Biochemist: The target is a bacterial HicB family antitoxin from a type II toxin-antitoxin system: MNLIIEIEQEEDGRWIAEVPDIPGALAYGHTREEAIARVKALSLRVIAERMENGEAVPEMNDVFSVTA

The starting antibody Fv, numbered sequentially along each chain, is: VH: EVQLVESGAEVKKPGASVKVSCKASGYTFTKYRIHWVRQAPGQRLEWMGWIKPKSGEAKYSQKFQDRVTITRDTSASTAYMELSSLRSEDTAIYYCARGLAVRSKDDDPDDDDSQFYWGQGTLVTVSS VL: QSALTQPASVSGSPGQSITISCTGTSSAGGAYFKVSWFQQHPGKAPKLMLYDASTRASGVSSRFSGSKSGNTASLTISGLQAEDEADYYCSSLLSRDNLVFGGGTKLTVL

The predicted pose of the binder on its target:
């Protein structure tokens, strides 16, 4: 599973990063690297919250394997 | 102090167009997006679109994209929203607003950059 | 219809506390969306009260507080006063190009 990060520099000089496949996964940073790191972390928190609430998370279908 | 002052109330007939202006002061106009939001009588706030004033790039909600045009004049620190093909259900108060789309949890609550400022609203009445 | 759901109305007596909820769609993961709260008195423009779910805007009384859990954000007003009677809207960005507002909640102070 590969989540795409879209990133651009805002007119005020801050960077905004977004993961379009995860609604609400948006983060600002003072640097490009900071924005990317923050949106990755936010995306993982959103995914964790969805799993804990019993929601389907198809983005994670291939990440874990269950053994008997 | 940040102020957004909108043009005066308008009365239009169905099929006409209206253009509302929003004059910004108290900050660097090109630094922040300007949003347009309308509110029909007794109804919820409804986002119409935004503009990045420096580049002129605008985006519109899907509901309005065929009829709305958002522009600006950076030398006048003014944004504009034009709505065409007016209908009676377009009767509403039209607000401009300055704000940042997303803020980090690290932002200082007293930082002016963290504030969302509204114009006073422009009543547009569409009647035959 | 709206991606953010609010109760149509809430009420309380002076001095009491009330809470207004704002629930996103289950897939939006409400604990992580950036929620703002606006107060609107009749005939007036909205005023920003809270952003990022819990941060008070400049000049806003500490009687206003916010929290979020799961896909629900909450605005709590303690020590209700008559001037708190207004409409309250939550808003959020679902993407860079998609700002949404909740349907609004009318607060009545009895």
């Amino acid at each position: 599973m590969n989540l795409i990060i879209e990133i651009e520099q805002e007119e005020d000089g801050r960077w905004i990063a977004e993961v379009p496949d995860i609604p609400g996964a948006l983060a600002y940073g003072h640097t490009r690297e900071e924005a990317i790191a923050r949106v990755k972390a936010l995306s993982l928190r959103v995914i964790a919250e969805r799993m804990e609430n019993g929601e389907a998370v198809p983005e994670m279908n291939d990440v874990f394997s269950v053994t008997a | 102090e940040v102020q957004l002052v909108e043009s005066g109330a308008e009365v239009k007939k169905p099929g006409a167009s209206v253009k509302v202006s929003c004059k910004a002061s108290g900050y660097t106009f090109t630094k922040y997006r300007i949003h347009w939001v309308r509110q029909a009588p007794g109804q919820r706030l409804e986002w119409m679109g935004w503009i990045k004033p420096k580049s002129g790039e605008a985006k519109y909600s899907q509901k309005f994209q065929d009829r709305v045009t958002i522009t600006r004049d950076t030398s006048a620190s003014t944004a504009y929203m034009e709505l065409s093909s007016l209908r009676s259900e377009d009767t509403a108060i039209y607000y401009c607003a300055r704000g940042l789309a997303v803020r980090s949890k690290d932002d200082d609550p007293d930082d002016d950059d963290s504030q969302f400022y509204w114009g006073q609203g422009t009543l547009v009445t569409v009647s035959s | 219809q709206s991606a953010l759901t609010q109760p149509a109305s809430v009420s309380g007596s002076p001095g009491q506390s009330i809470t207004i909820s704002c629930t996103g769609t289950s897939s939006a993961g409400g604990a992580y969306f950036k929620v703002s709260w606006f107060q609107q008195h009749p005939g007036k423009a909205p005023k920003l009260m809270l952003y990022d779910a819990s941060t008070r805007a400049s000049g806003v009384s500490s009687r206003f507080s916010g929290s979020k859990s799961g896909n629900t954000a909450s605005l709590t007003i303690s020590g209700l006063q008559a001037e708190d009677e207004a409409d309250y809207y939550c808003s959020s960005l679902l993407s860079r190009d998609n700002l949404v507002f909740g349907g609004g909640t009318k607060l009545t102070v009895l």

Structural biologist: Every structure and binding effect here, however believable, is computed rather than measured.

Biochemist: The first variant combines light Ala28Val in CDR-L1 and light Arg96Leu in CDR-L3. The starting design has no reliable pose, so neither has known contacts. Is it worse at binding?

Structural biologist: Probably, by prediction, so the starting design remains the parent sequence. The variant has no reliable pose either, leaving no contacts to explain it.

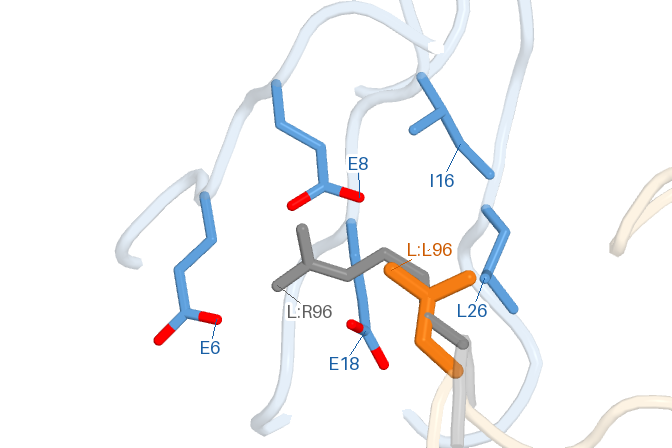
Light Arg96Leu with target Glu6, Glu8, Ile16, Glu18 and Leu26; old side chain gray, new orange, target blue. In every panel, a dashed line is a polar contact in that particular model; the text goes by what most predictions agree on, which may be fewer bonds.

Biochemist: Can I order heavy Asp106Asn in CDR-H3 with light Ser95Arg, both also without known contacts, and not worry about losing binding?

Structural biologist: No, predicted binding drops. The pair adds net positive charge against an acidic target, but the pose stays unresolved and the cause unclear.

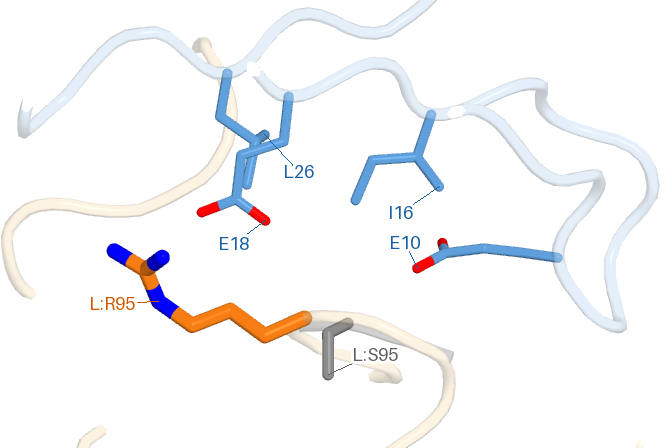
Light Ser95Arg with target Glu10, Ile16, Glu18 and Leu26.

Biochemist: Light Ser27 and Tyr32, in CDR-L1, have no assigned partners either. Do Ser27Glu and Tyr32Leu weaken binding?

Structural biologist: No, they greatly strengthen it in the model, and this becomes the parent sequence. A definite pose appears, yet Glu27 only grazes target Pro23 and Leu32 touches nothing consistently. Those contacts can't explain the gain; perhaps the pair reshapes the loop.

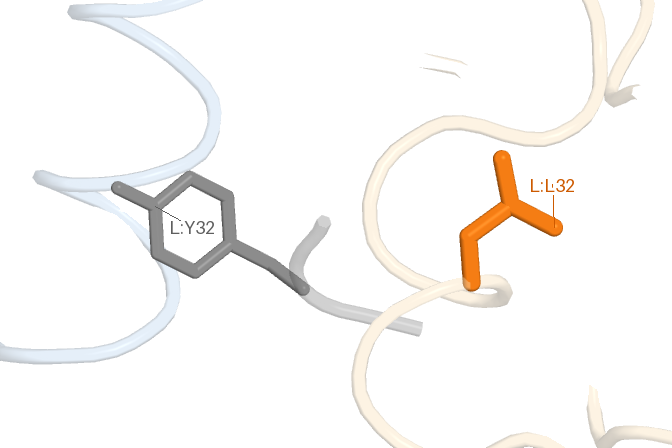
Light Tyr32Leu, with no target residue close enough to draw.

Biochemist: Light Gly29 now brushes target Pro23 and Val46, and light Leu93 rests against target Leu26. Judge Gly29Met with Leu93Ala: does binding drop?

Structural biologist: Yes, predicted binding drops steeply and the pose dissolves, so the parent sequence stays. Methionine may crowd a spot that suits glycine, though this variant can't separate the two substitutions.

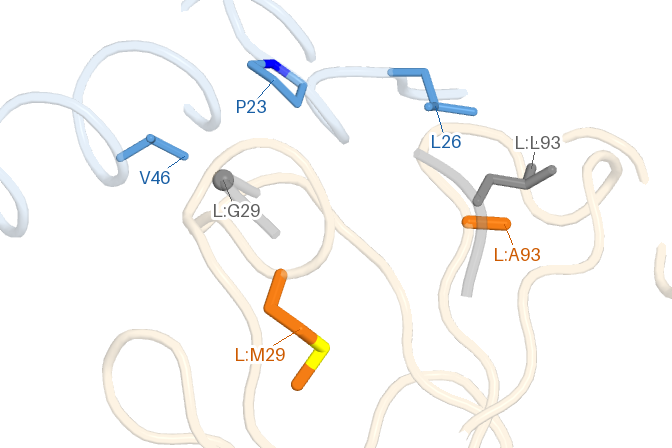
Light Leu93Ala and Gly29Met with target Pro23, Leu26 and Val46.

Biochemist: Heavy Asp113 sits near a like charge, target Asp12, while light Ser95 skims target Glu18 and Leu26. How do Asp113Pro and Ser95Asp alter recognition?

Structural biologist: Predicted recognition worsens greatly, with no dependable pose. One repulsion goes, but Asp95 may create another with Glu18, and proline could distort CDR-H3.

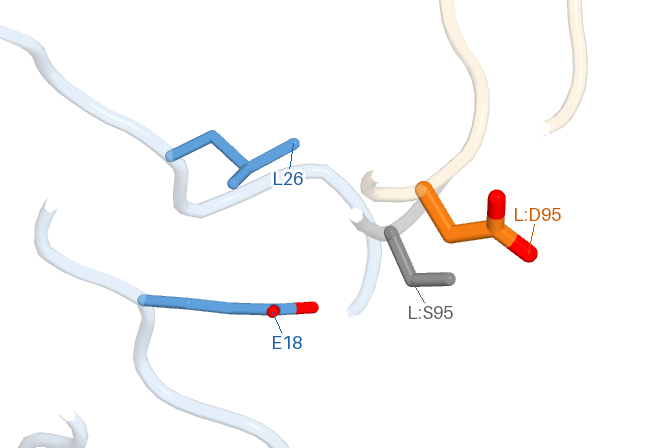
Light Ser95Asp with target Glu18 and Leu26.

Biochemist: Heavy Thr30 in CDR-H1 grazes target Glu11. Heavy Lys52 in CDR-H2 lies against Glu11 and forms a salt bridge with target Glu8. Is Thr30Tyr with Lys52Tyr worse than the parent sequence?

Structural biologist: Yes, far worse as modelled, and the pose is lost. Tyrosine can't supply that salt bridge, and two rings may fit poorly here.

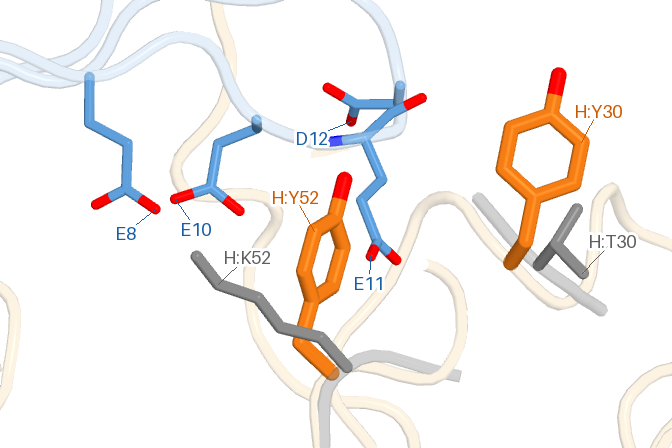
Heavy Lys52Tyr and Thr30Tyr with target Glu8, Glu10, Glu11 and Asp12.

Biochemist: Heavy Arg33 pairs with target Glu10. Light Arg96 bridges target Glu6, Glu8 and Glu18, leans on Ile16 and Glu18, and makes a backbone hydrogen bond to Glu18. Can I safely order Arg33Lys with Arg96Tyr?

Structural biologist: No, expect a large loss; no convincing pose survives. Tyrosine removes the positive charge from that glutamate cluster, a plausible cause. Lysine keeps the charge at heavy 33 but lacks arginine's broad hydrogen-bonding head.

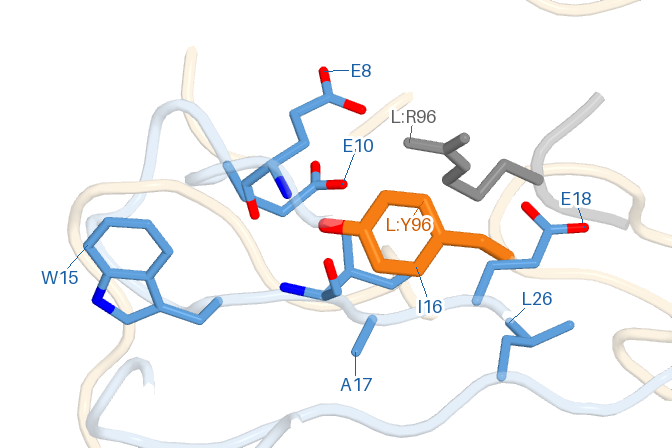
Light Arg96Tyr with target Glu8, Glu10, Ile16, Glu18 and Leu26.

Biochemist: Back to heavy Thr30, beside target Glu11, and light Leu93, against target Leu26. Do Thr30Arg and Leu93Gln weaken binding?

Structural biologist: Yes, severely in the prediction. Arg30 finds no lasting partner, and Gln93 only skims target Gly24 and Leu26. The pose shifts: light Phe33 gains target Ile16, Leu26 and Tyr28, while heavy Lys31, Lys52 and Lys54 lose contacts with target Asp12, Glu8 and Glu11, respectively. Polar glutamine may suit Leu26 poorly, or Arg30 may unsettle its loop.

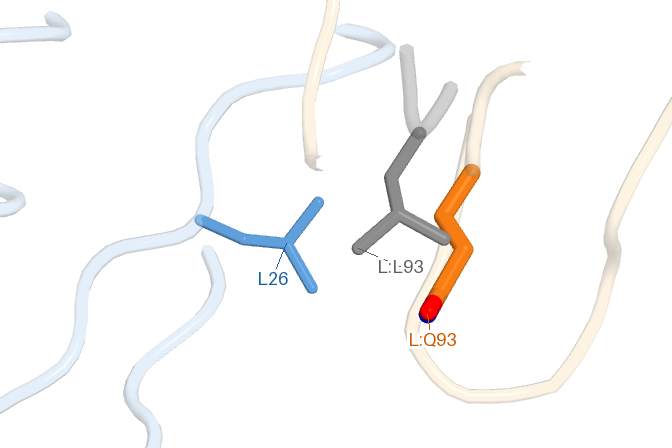
Light Leu93Gln with target Leu26.

Biochemist: Heavy Lys52 bridges target Glu8, and light Leu94 shares a backbone hydrogen bond with target Gly24. Judge Lys52Arg with Leu94Glu: does binding drop?

Structural biologist: Yes, the computed drop is large, and the pose becomes uncertain. Arginine preserves charge but may not fit like lysine, while losing leucine could disturb the backbone facing Gly24.

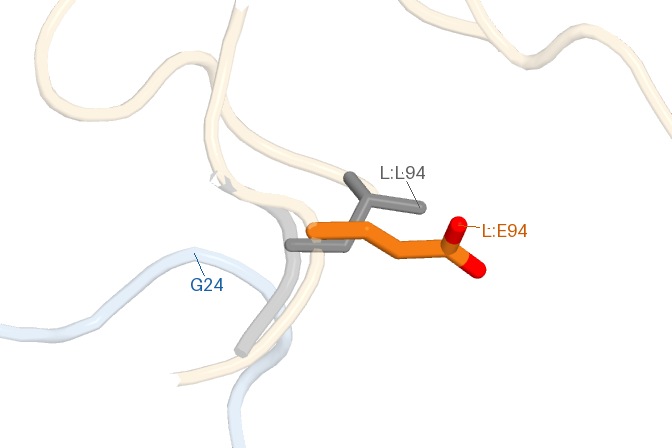
Light Leu94Glu with target Gly24.

Biochemist: Light Gly30 bonds backbone to backbone with target Pro23, and heavy Thr30 brushes target Glu11. How do light Gly30Asp and heavy Thr30Asn alter recognition?

Structural biologist: Modelled recognition becomes much worse, without a settled pose. Glycine allows close approaches and unusual backbone angles that this bond may need, though Asn30 could also contribute.

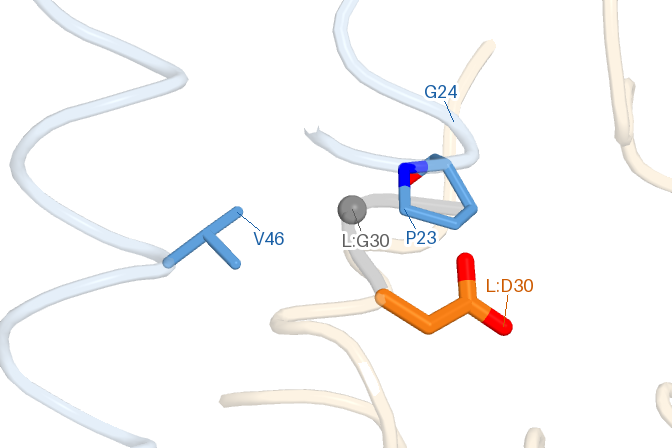
Light Gly30Asp with target Pro23, Gly24 and Val46.

Biochemist: Now heavy Thr30Asn, by target Glu11, accompanies light Ser95Phe, where serine skims target Glu18 and Leu26. Is that worse at binding?

Structural biologist: Yes, it's predicted to be far worse, with no trustworthy pose. Arginine, aspartate and phenylalanine at light 95 all appear in poorer variants, suggesting limited room. But every variant replacing heavy Thr30 also suffers, so the blame is unresolved.

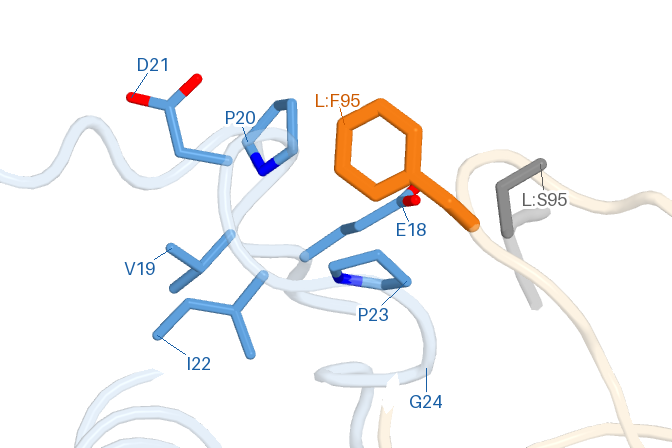
Light Ser95Phe with target Glu18 through Gly24.

Biochemist: Heavy Pro53 lightly contacts target Glu11, and light Leu94 has its backbone bond to target Gly24. Can I order Pro53Met with Leu94Ser without losing binding?

Structural biologist: No, predicted binding falls sharply and the pose goes. Proline may brace CDR-H2, and leucine may help position CDR-L3; even a backbone contact can depend on side chains.

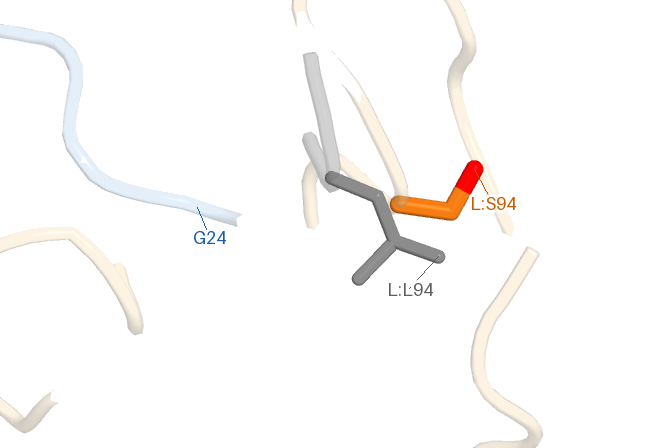
Light Leu94Ser with target Gly24.

Biochemist: Heavy Ser114 in CDR-H3 has no regular partner, and light Lys34 in CDR-L1 grazes target Leu26, Ala27 and Leu42. Do Ser114Leu and Lys34Asn weaken binding?

Structural biologist: No, they strengthen predicted binding, and both enter the parent sequence. Asn34 hydrogen-bonds to the backbone of Leu26, and Leu114 brushes target Arg14. Heavy Asp107 gains a salt bridge with Arg14, and light Arg96 settles against Leu26. A short, neutral amide plausibly suits that backbone better than lysine, although neither substitution is isolated.

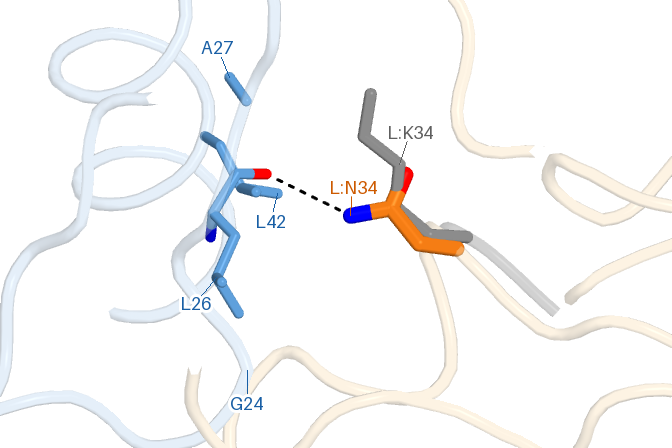
Light Lys34Asn with target Gly24, Leu26, Ala27 and Leu42.

Biochemist: Heavy Asp107 bridges target Arg14 and hydrogen-bonds to target His30; heavy Arg33 bridges target Glu10. Judge Arg33Ala with Asp107Thr: does binding drop?

Structural biologist: Yes, steeply in the model. Neither new residue holds a contact. Heavy Lys52 picks up Glu10, but heavy Tyr32 leaves target Asp12 and light Leu93 leaves target Leu26. Removing charge pairs from both loops probably loosens the whole fit.

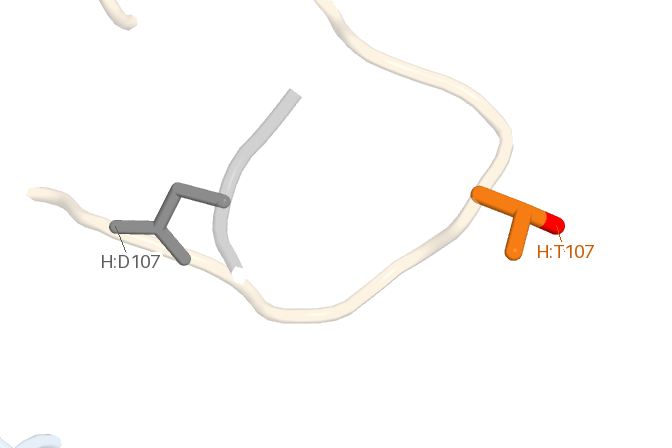
Heavy Asp107Thr, with no target residue close enough to draw.

Biochemist: Heavy Ser55 makes a backbone hydrogen bond to target Glu11, and light Leu93 rests on target Leu26. How do Ser55Val and Leu93Phe alter recognition?

Structural biologist: Predicted recognition is essentially unchanged, so the parent sequence stays. Val55 keeps the backbone bond, and Phe93 still covers Leu26, suggesting both positions have some latitude. Heavy Ser104 and Asp106 gain a hydrogen bond and a salt bridge with target Arg38, without net benefit.

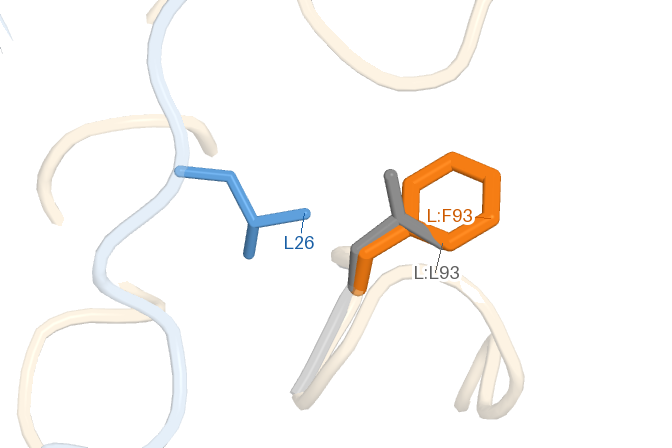
Light Leu93Phe with target Leu26.

Biochemist: Light Ala28 skims target Pro23 and Gly24. Light Phe33 lies along a target helix at Leu42, Arg45, Val46 and Glu49. Is Ala28Leu with Phe33Tyr worse than the parent sequence?

Structural biologist: Yes, much worse by prediction. Leu28 just reaches Pro23. Tyr33 keeps Leu42 and Val46, loses Arg45 and hydrogen-bonds to Glu49, as does the light Gly70 backbone. However, light Gly30 loses its bond to Pro23, and heavy Asp107 loses target Arg14 and His30. The added bulk may displace CDR-L1, outweighing the new bonds.

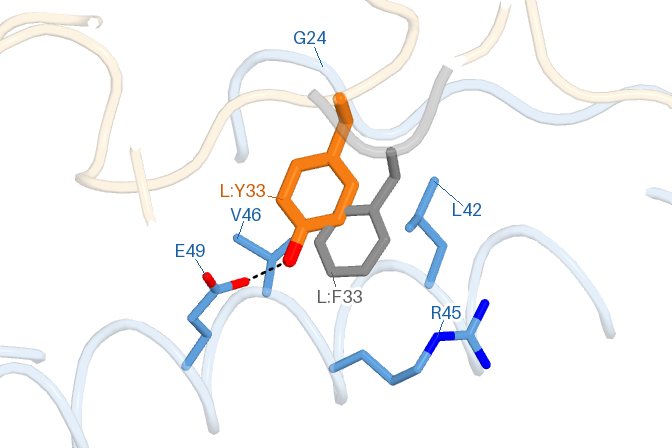
Light Phe33Tyr with target Gly24, Leu42, Arg45, Val46 and Glu49.

Biochemist: Heavy Ala101 in CDR-H3 makes no consistent contact, and light Leu93 sits against target Leu26. Can I order Ala101Leu with Leu93Ala without losing binding?

Structural biologist: Yes, predicted binding improves, and both are kept. Leu101 nestles against target Ile16 and makes a backbone hydrogen bond to target Tyr28, while Ala93 still meets Leu26. Heavy Asp106 gains a salt bridge with target Arg38, though heavy Asp107 loses target His30. Leucine plausibly covers hydrophobic surface that alanine couldn't reach. Since Ala93 is tolerated here, light Gly29Met looks the likelier problem in their earlier pairing.

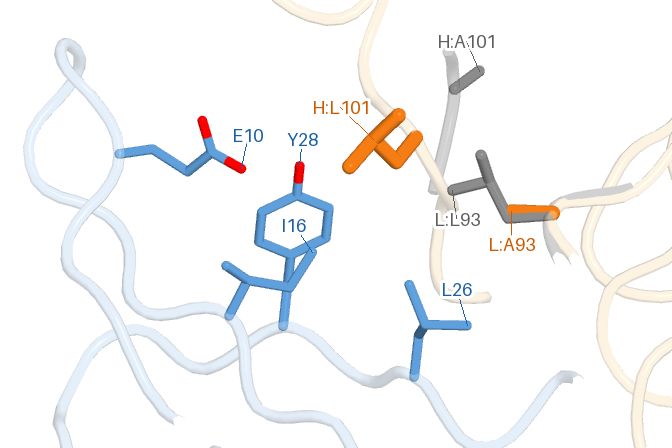
Light Leu93Ala and heavy Ala101Leu with target Glu10, Ile16, Leu26 and Tyr28.

Biochemist: Which design is best overall?

Structural biologist: That last variant, with a confident modelled interface and far better predicted binding than the start. It carries heavy Ala101Leu and Ser114Leu, plus light Ser27Glu, Tyr32Leu, Lys34Asn and Leu93Ala: VH: EVQLVESGAEVKKPGASVKVSCKASGYTFTKYRIHWVRQAPGQRLEWMGWIKPKSGEAKYSQKFQDRVTITRDTSASTAYMELSSLRSEDTAIYYCARGLLVRSKDDDPDDDDLQFYWGQGTLVTVSS VL: QSALTQPASVSGSPGQSITISCTGTSEAGGALFNVSWFQQHPGKAPKLMLYDASTRASGVSSRFSGSKSGNTASLTISGLQAEDEADYYCSSALSRDNLVFGGGTKLTVL

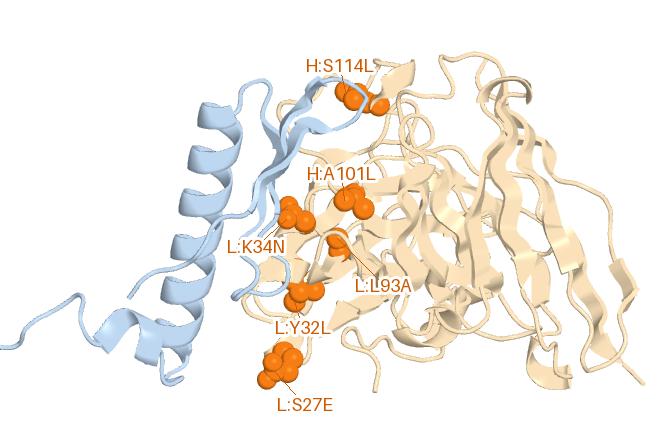
The final complex, target pale blue and binder pale orange, with side chains differing from the start as orange spheres.

Biochemist: What does this target want from a binder?

Structural biologist: The predictions favor positive charges facing its acidic strands: light Arg96 for target Glu6, Glu8 and Glu18, heavy Arg33 for Glu8 and Glu10, and heavy Lys52 for Glu8. At the edges, heavy Asp106 pairs with target Arg38, and light framework Lys68 with target Glu49.

They also favor nonpolar side chains on the target's hydrophobic faces. Heavy Leu100, Leu101 and Val102 together cover target Ile16, Leu26 and Tyr28, light Phe33 covers the helix around Leu42 and Val46, and light 93 accepts alanine, leucine or phenylalanine against Leu26.

Backbone bonds hold the loops in place: light Gly30 to target Pro23, light Leu94 to Gly24, the light Asn34 amide to Leu26, and heavy Lys31, Lys54 and Ser55 to the target's Glu11–Asp12 loop.

Because substitutions come in pairs, the cautions are inferences. The predictions disfavor replacing heavy Arg33, heavy Lys52 or light Arg96, enlarging light Ala28, Gly29, Gly30, Phe33 or Ser95, putting polar residues at light 93 or 94, and disturbing heavy Thr30 or Pro53.